The binder covers an exposed strand of Acinetobacter endonuclease V and the helix beside it. This surface offers backbone hydrogen-bonding groups, a small hydrophobic patch and charged side chains around the rim.

Target sequence: MILIIDVHYRETGAYAVAGLIQDWDSQEFEQCYTLHITEVAEYIAGNFYKRELPCILQLLECIDKDFKYIVIDGYVQLGAEQQAGLGTHLWNALTHKKAIIGVAKNYYKDTPENCALYRGNSKKPLYITYKDIHLTDAKNYIAKMTGQYRIPDLIKKIDTLTRV

Starting binder, a 64-residue minibinder: MSERERDRVVYTLTIRFRFPDDGESVYITVTAPILASASLRDVAREADARGRELFEEYRRRHHR

Predicted complex (target, then binder):
Amino acid sequence: MILIIDVHYRETGAYAVAGLIQDWDSQEFEQCYTLHITEVAEYIAGNFYKRELPCILQLLECIDKDFKYIVIDGYVQLGAEQQAGLGTHLWNALTHKKAIIGVAKNYYKDTPENCALYRGNSKKPLYITYKDIHLTDAKNYIAKMTGQYRIPDLIKKIDTLTRV
Amino acid sequence: MSERERDRVVYTLTIRFRFPDDGESVYITVTAPILASASLRDVAREADARGRELFEEYRRRHHR
């Protein structure tokens, strides 16, 4: 199984959402988890992961299902120097390690060209980063997800669910 | 933030389950308010069990 995670911040707190899918080309979630956290750490410029990571870890405590892959909205590693991104910090914090795929919607400075994945007829790519999985496999998995557009349908649905 | 305000941190956990039933999918939603001191894992397990109970009630009402 695969777990797709995103977090959104509002005046009412953080909304952390995860969806479990059976296969990379699944059309529906098997289960969705929404954790609303009423008070969260303040945003710290340059250290965005310090606010988001605790929310993700708390959400993961709610999920007592087996999965092999975590998909996040963002980068695992940053730029050509492979500086630690959210996905690297998440992987380091996991007690039981999982493969992590970062699916970023926006370019980060010095991102290698081979991270680019084009889906549908879009001229703007997704940027694929990874931990404990080969880049080619990560790109192939994201490429086969359902949807006619740049962003896979179920990744878009998770983002929408964080915004309620 | 006062210590009293921190002691009132709460979570709301919502789990949506998909259950196949005779070639259709039934969606059951379980929502639980949680104090910050509670075990998130234990509450999630209870919510999963409750979701299955609600599905079995649905089946009895719609099939037998």

The binder's first strand pairs with the target's, as V10, T12, T14, R16 and R18 hydrogen bond to target T38, H36, T34, C32 and E30. Binder Y11, L13, L40 and A44 cover the patch around target L35 and C62. Every mutation is in the binder and is made on the best design so far. Structures and effects all come from computed models, with nothing measured.

How does predicted affinity change with E5->L, R18->Y and L40->F?

Result: It falls sharply, and no reliable bound structure emerges. E5 has no steady contact, but R18 forms salt bridges with target E28 and E30, which tyrosine cannot do. Phenylalanine may also crowd L40's place against target L35, Q58, E61 and C62. The effects cannot be separated.

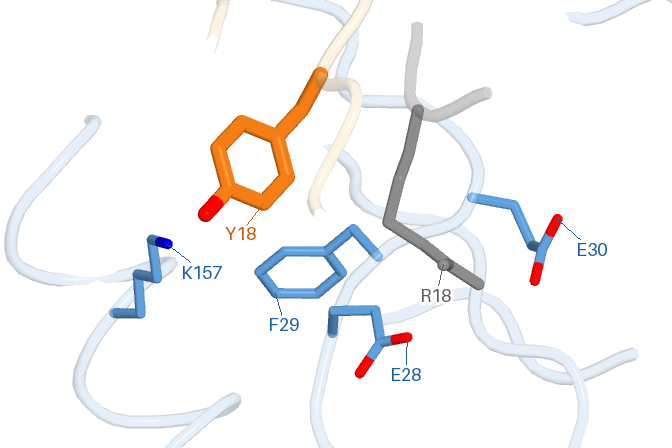
R18->Y near target E28, F29, E30 and K157, with the old side chain gray, the new one orange and target residues blue. Only one of the repeated predictions is pictured each time, with dashes for its possible hydrogen bonds; only those that persist from model to model count as bonds in the text.

Should we keep or toss A38->E with L40->N?

Result: Toss; predicted binding is much worse. Loop position 38 makes no steady contact either way. Polar N40, in the second helix, still meets target E61 and C62 but leaves L35 and Q58. The binder shifts, and Y11 loses its hold on target I37 and its hydrogen bond to Q58.

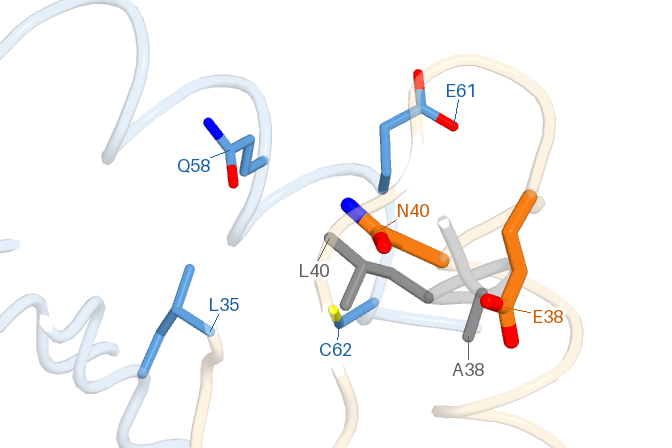
L40->N and A38->E, with target L35, Q58, E61 and C62.

Do Y11->A and R61->A give better affinity than the best design so far?

Result: No, predicted affinity is far poorer. Y11's ring rests on target L35, I37 and Q58, whereas alanine only grazes L35 and H36. Binder position 61 is off the interface. Some contacts form elsewhere, but L13 leaves target L35 and R18 loses its backbone bond to E30, suggesting a loosened strand.

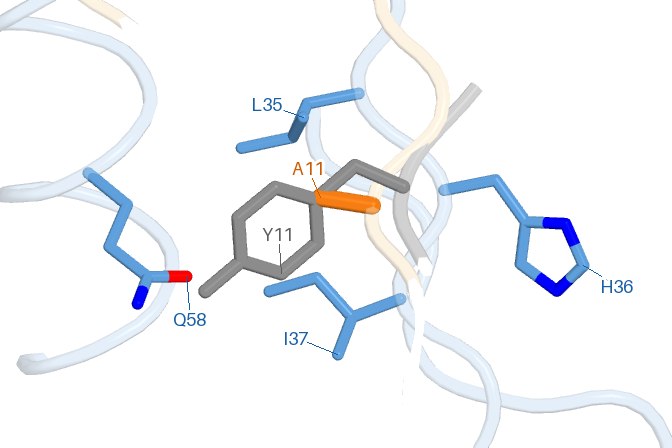
Y11->A, with target L35, H36, I37 and Q58.

Is the binder worse after T14->Y, R16->I and Y27->H?

Result: Yes, it is predicted to bind much worse, with no dependable placement. T14 and R16 pair with the target through their backbones, which the new residues could in principle still do, so those contacts do not explain it. Replacing Y27, on the second strand, may cost its hydrogen bond to target E28.

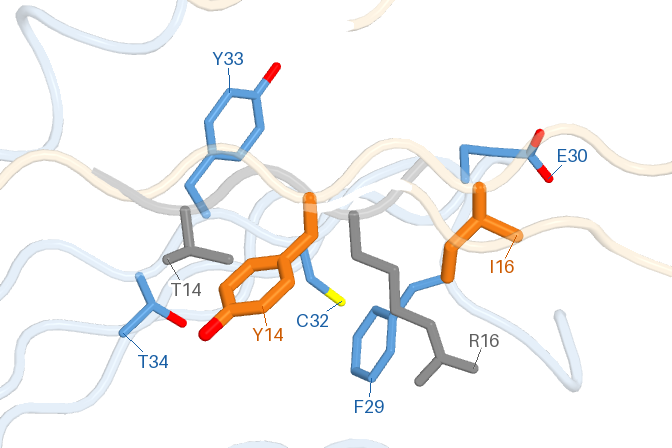
T14->Y and R16->I overlaid on the earlier pose, with target F29, E30, C32, Y33 and T34.

Is A44->M with D48->S worth synthesizing for tighter binding?

Result: No, it is expected to bind far worse, and its position is uncertain. Both sites lie on the second helix. Methionine may not fit where little A44 meets target C62, and serine lacks the charge for D48's salt bridge with target K65.

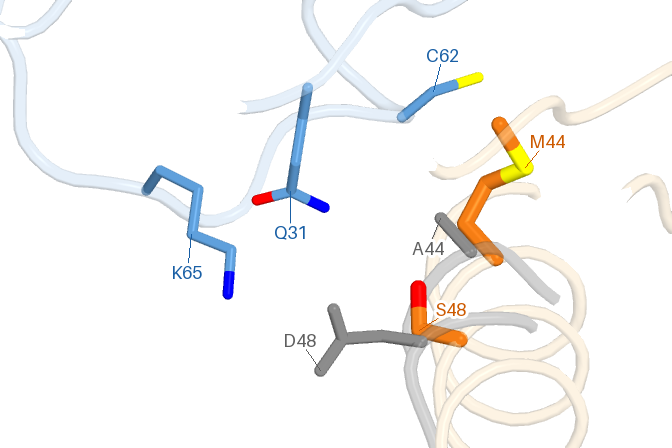
A44->M and D48->S overlaid on the earlier pose, with target Q31, C62 and K65.

What do E5->M, L13->M and S25->G do to predicted affinity?

Result: It rises, and this mutant becomes the best design so far. M13 covers target L35 and C62 as leucine did. M5 has no steady contact, and G25 drops serine's faint touch on target E28. Binder R8 gains a salt bridge with target E39, while hydrogen bonds from Y11 to Q58 and R18 to F29 disappear. Glycine may ease the loop's turn, but no single mutation can take the credit.

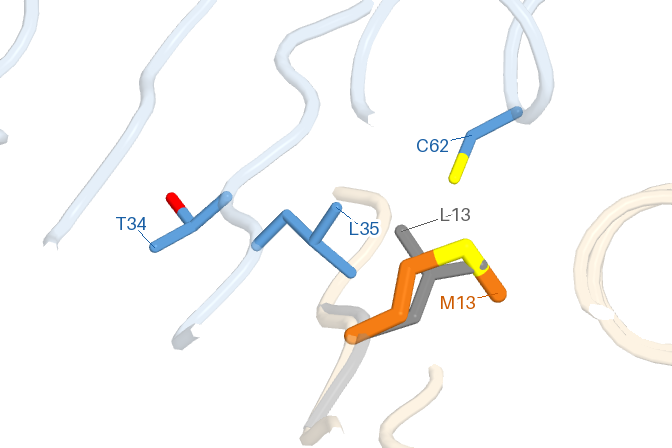
L13->M, with target T34, L35 and C62.

Y11->A with R16->H: keep or toss?

Result: Either, as predicted binding is about the same; the best design so far stays. A11 reaches target L35 and I37 but not Q58, and M13 and L40 lose some packing. H16 keeps the backbone bond to target C32, rests against it, and removes a positive charge near K157. Gains and losses may cancel.

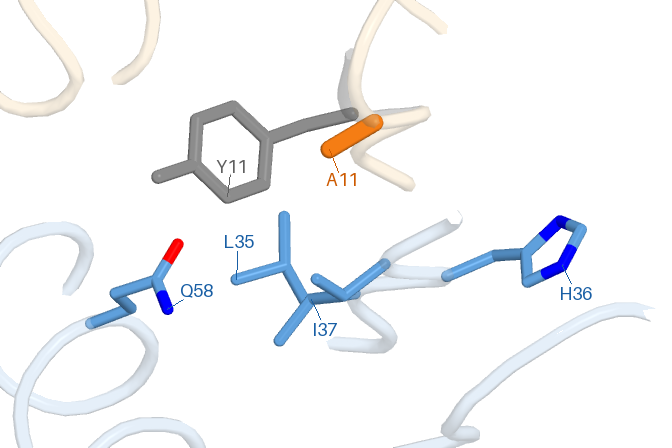
Y11->A, with target L35, H36, I37 and Q58.

Does affinity improve with Y11->L, M13->L and R16->M?

Result: No, it is predicted to be much poorer. The binder shifts. L11 holds only target L35, L13 merely brushes T34, and M16 loses the backbone bond to C32. Leucine sits well at 13 in the starting design, so suspicion falls more on the other mutations.

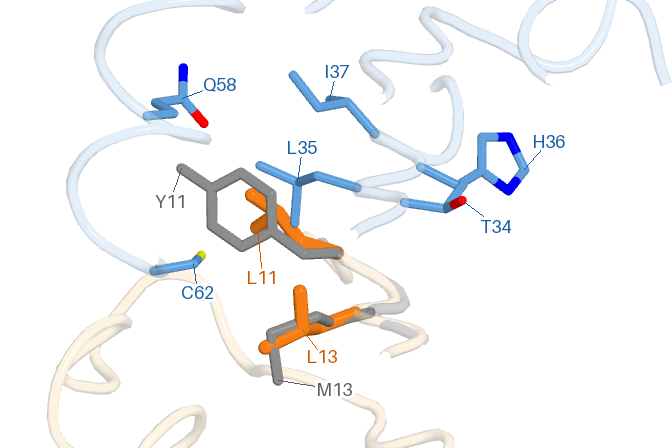
Y11->L and M13->L, with target T34, L35, H36, I37, Q58 and C62.

Do Y11->L and R41->L make this a worse binder?

Result: Yes, far worse by prediction, with no settled binding position. R41, on the second helix, only skims target E61 here, so little direct contact is at stake. Both mutants with L11 fare badly, hinting that branched leucine is a poor substitute for the flat ring, though neither tests it alone.

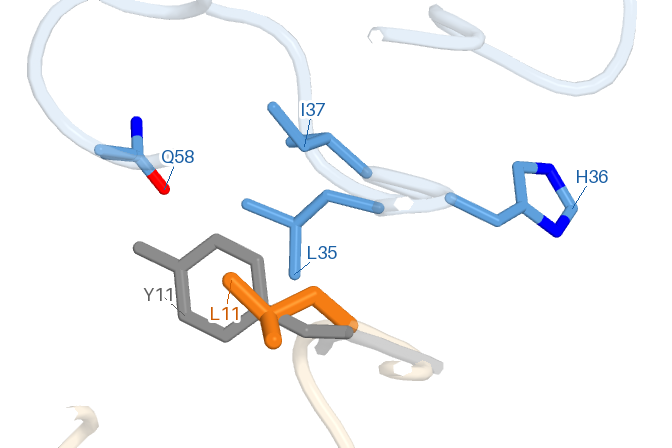
Y11->L, with target L35, H36, I37 and Q58.

Would V9->S with R45->K be worth making?

Result: No, it probably binds much worse, and the modelled complex is unreliable. V9, just before the first strand, hardly meets target T38. R45 forms a salt bridge with target D64, and lysine keeps the charge, though with less reach. These contacts do not readily explain so large a loss.

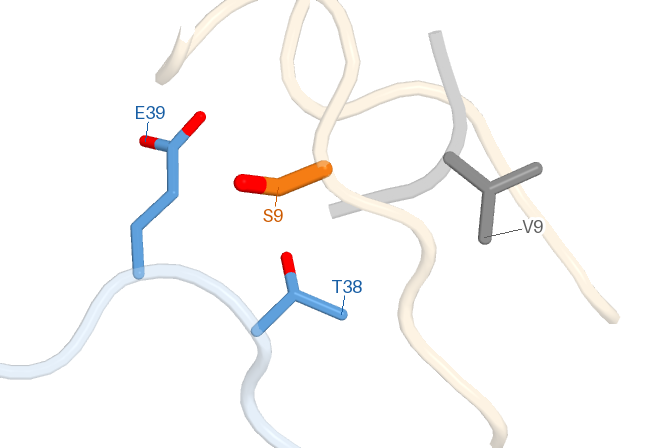
V9->S overlaid on the earlier pose, with target T38 and E39.

Where does predicted affinity go with F17->R, R18->K and Y27->I?

Result: It falls steeply. R17 still lies against target Q31 but brings a positive charge near K65. K18 forms a salt bridge with target E28, yet loses arginine's packing and its bonds to E30. I27 cannot supply tyrosine's hydrogen bond to E28. Together, these changes plausibly loosen this end of the interface.

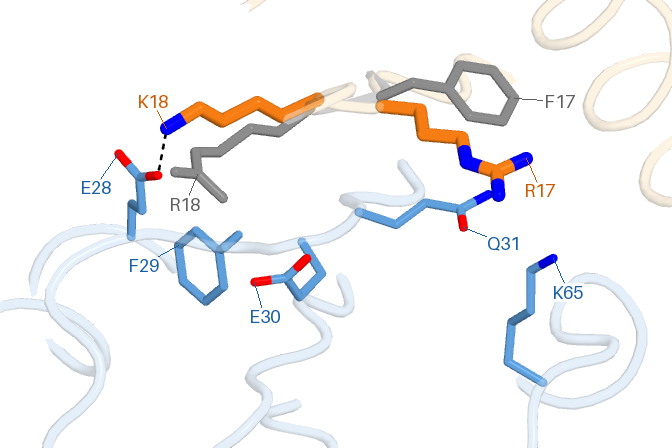
R18->K and F17->R, with target E28, F29, E30, Q31 and K65.

Do we keep or toss M13->L with E56->A?

Result: Keep; predicted binding improves, making this the best design so far. Restored L13 covers target L35 and C62, so methionine is not required. Position 56 makes no steady contact, but binder R52, a helical turn away, gains a hydrogen bond to target Q31. Alanine may steady the helix or free R52, although its effect is not isolated.

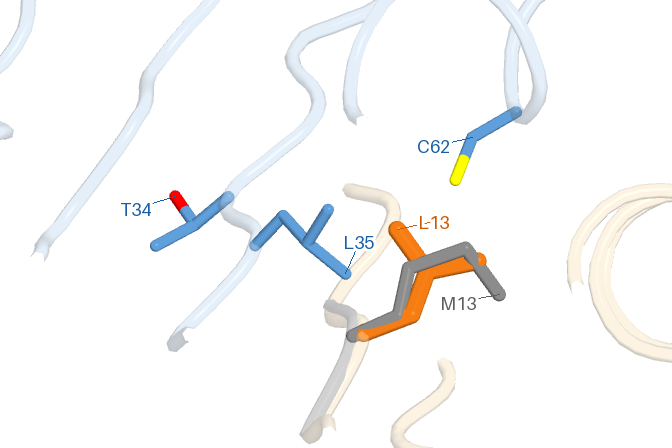
M13->L, with target T34, L35 and C62.

Do Y11->A and L40->N beat the best design so far on affinity?

Result: No, predicted affinity is about equal, and neither is kept. A11 retains only target L35, giving up I37 and Q58. N40 leaves L35 but stays on C62 and hydrogen bonds to Q58's backbone, which may offset some lost hydrophobic contact.

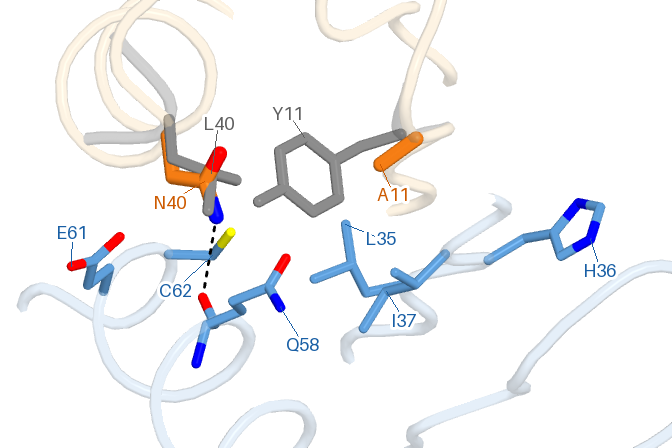
L40->N and Y11->A, with target L35, H36, I37, Q58, E61 and C62.

Does binding suffer after Y11->A and G25->S?

Result: Yes, it is predicted to be much worse, and the binder finds no convincing placement. Alanine removes the ring that covers target L35, I37 and Q58, while G25 has no steady contact to lose. So far, A11 is tolerated alongside G25 and costly alongside S25. That suggests the loop matters indirectly, though other residues differ too.

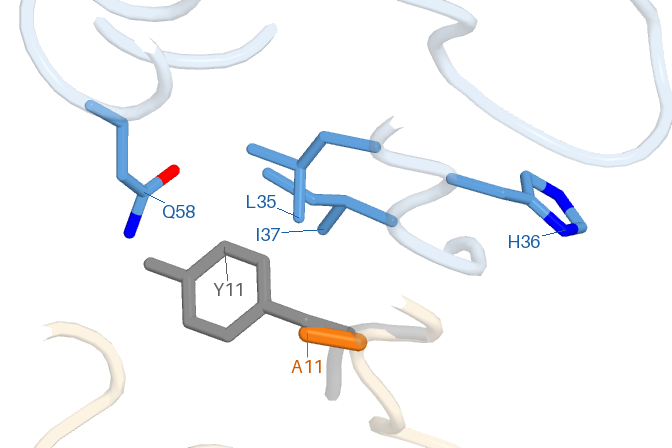
Y11->A, with target L35, H36, I37 and Q58.

Is L40->N with A47->V a mutant to synthesize?

Result: No, it likely binds far worse, with no trustworthy bound model. N40 replaces the leucine lying on target L35, Q58 and C62, but an earlier mutant tolerates that. A47 makes no steady target contact, so bulkier, beta-branched valine may instead disturb the binder's own helix or core.

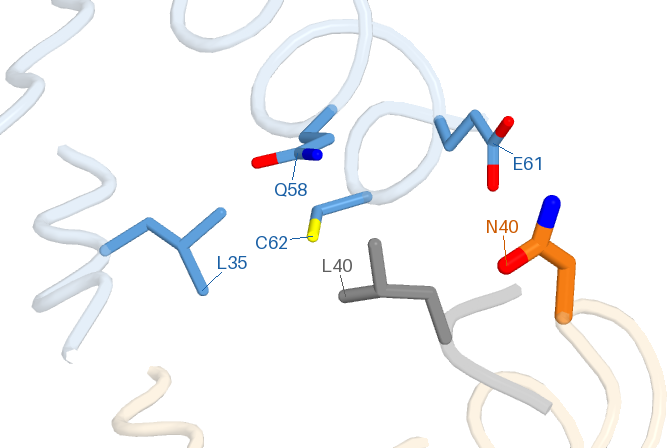
L40->N overlaid on the earlier pose, with target L35, Q58, E61 and C62.

How does predicted affinity respond to L40->N and Y58->W?

Result: It holds steady, and the design stays as it is. N40 gives up target L35, but hydrogen bonds to Q58, including its backbone, and rests on E61 and C62. Polar contacts seem able to stand in for leucine's packing here. Binder position 58 stays clear of the target.

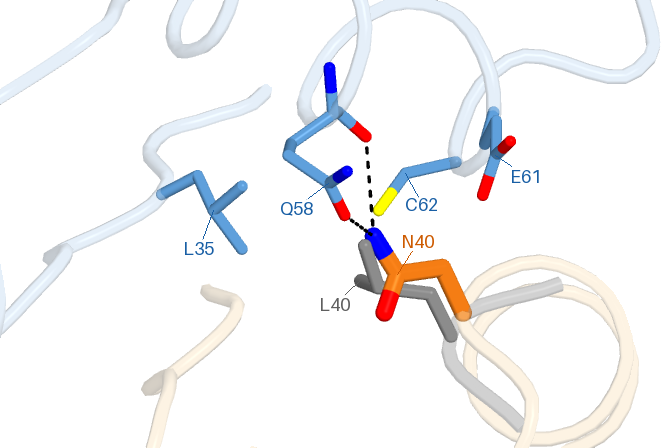
L40->N, with target L35, Q58, E61 and C62.

Keep or toss Y11->A with R16->E?

Result: Either; predicted binding is essentially unchanged, so neither is carried forward. A11 again holds only target L35. E16 preserves the backbone bond to target C32 and removes the like-charge pairing with K157, without forming a salt bridge. That relief might balance the missing ring.

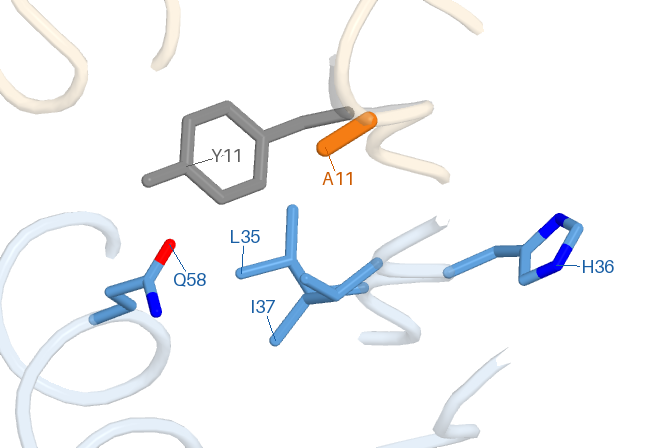
Y11->A, with target L35, H36, I37 and Q58.

Do R4->A, L40->N and E46->Q give better affinity?

Result: No, it is predicted to be about equal, and the mutant is set aside. Helix positions 4 and 46 have no steady target contact. N40 again trades target L35 for hydrogen bonds to Q58 and contact with E61, while V10 loses its hydrogen bonds to target T38.

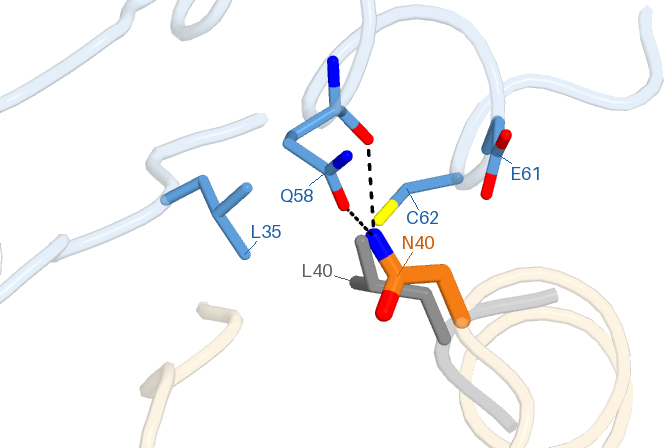
L40->N, with target L35, Q58, E61 and C62.

The best design overall carries E5->M, S25->G and E56->A, with leucine back at 13. It is predicted to bind far better than the start, through a confidently modelled interface. None of these new residues steadily touches the target, so their benefit is probably indirect.

Final sequence: MSERMRDRVVYTLTIRFRFPDDGEGVYITVTAPILASASLRDVAREADARGRELFAEYRRRHHR

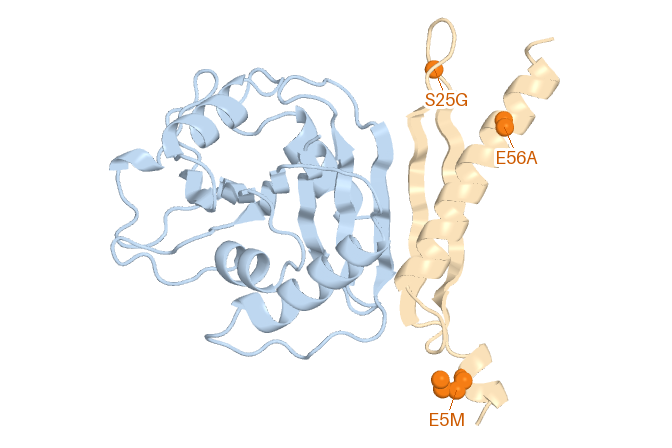
The final complex, with the target pale blue, the binder pale orange and side chains that differ from the start as orange spheres.

What, then, does this target want? The predictions favor a binder strand, V10 to R18, paired backbone to backbone with target T38 to E30. Over the hydrophobic patch they favor tyrosine at 11, leucine or methionine at 13, leucine at 40 and small alanine at 44. A11 and N40 are tolerated in some combinations, but no mutant carrying either improves. At the rim, they favor R18 and Y27 facing target E28 and E30, F17 against Q31, R8 facing E39, R45 facing D64, and D48 facing K65. Position 16 can take histidine or glutamate if its backbone bond survives.

Away from the contacts, the predictions favor keeping M5, G25 and A56 together. They discourage leucine at 11, added bulk at 40, 44 or 47, positive charge at 17, and replacing R18, R45 or D48, though each warning rests on mutants with more than one change.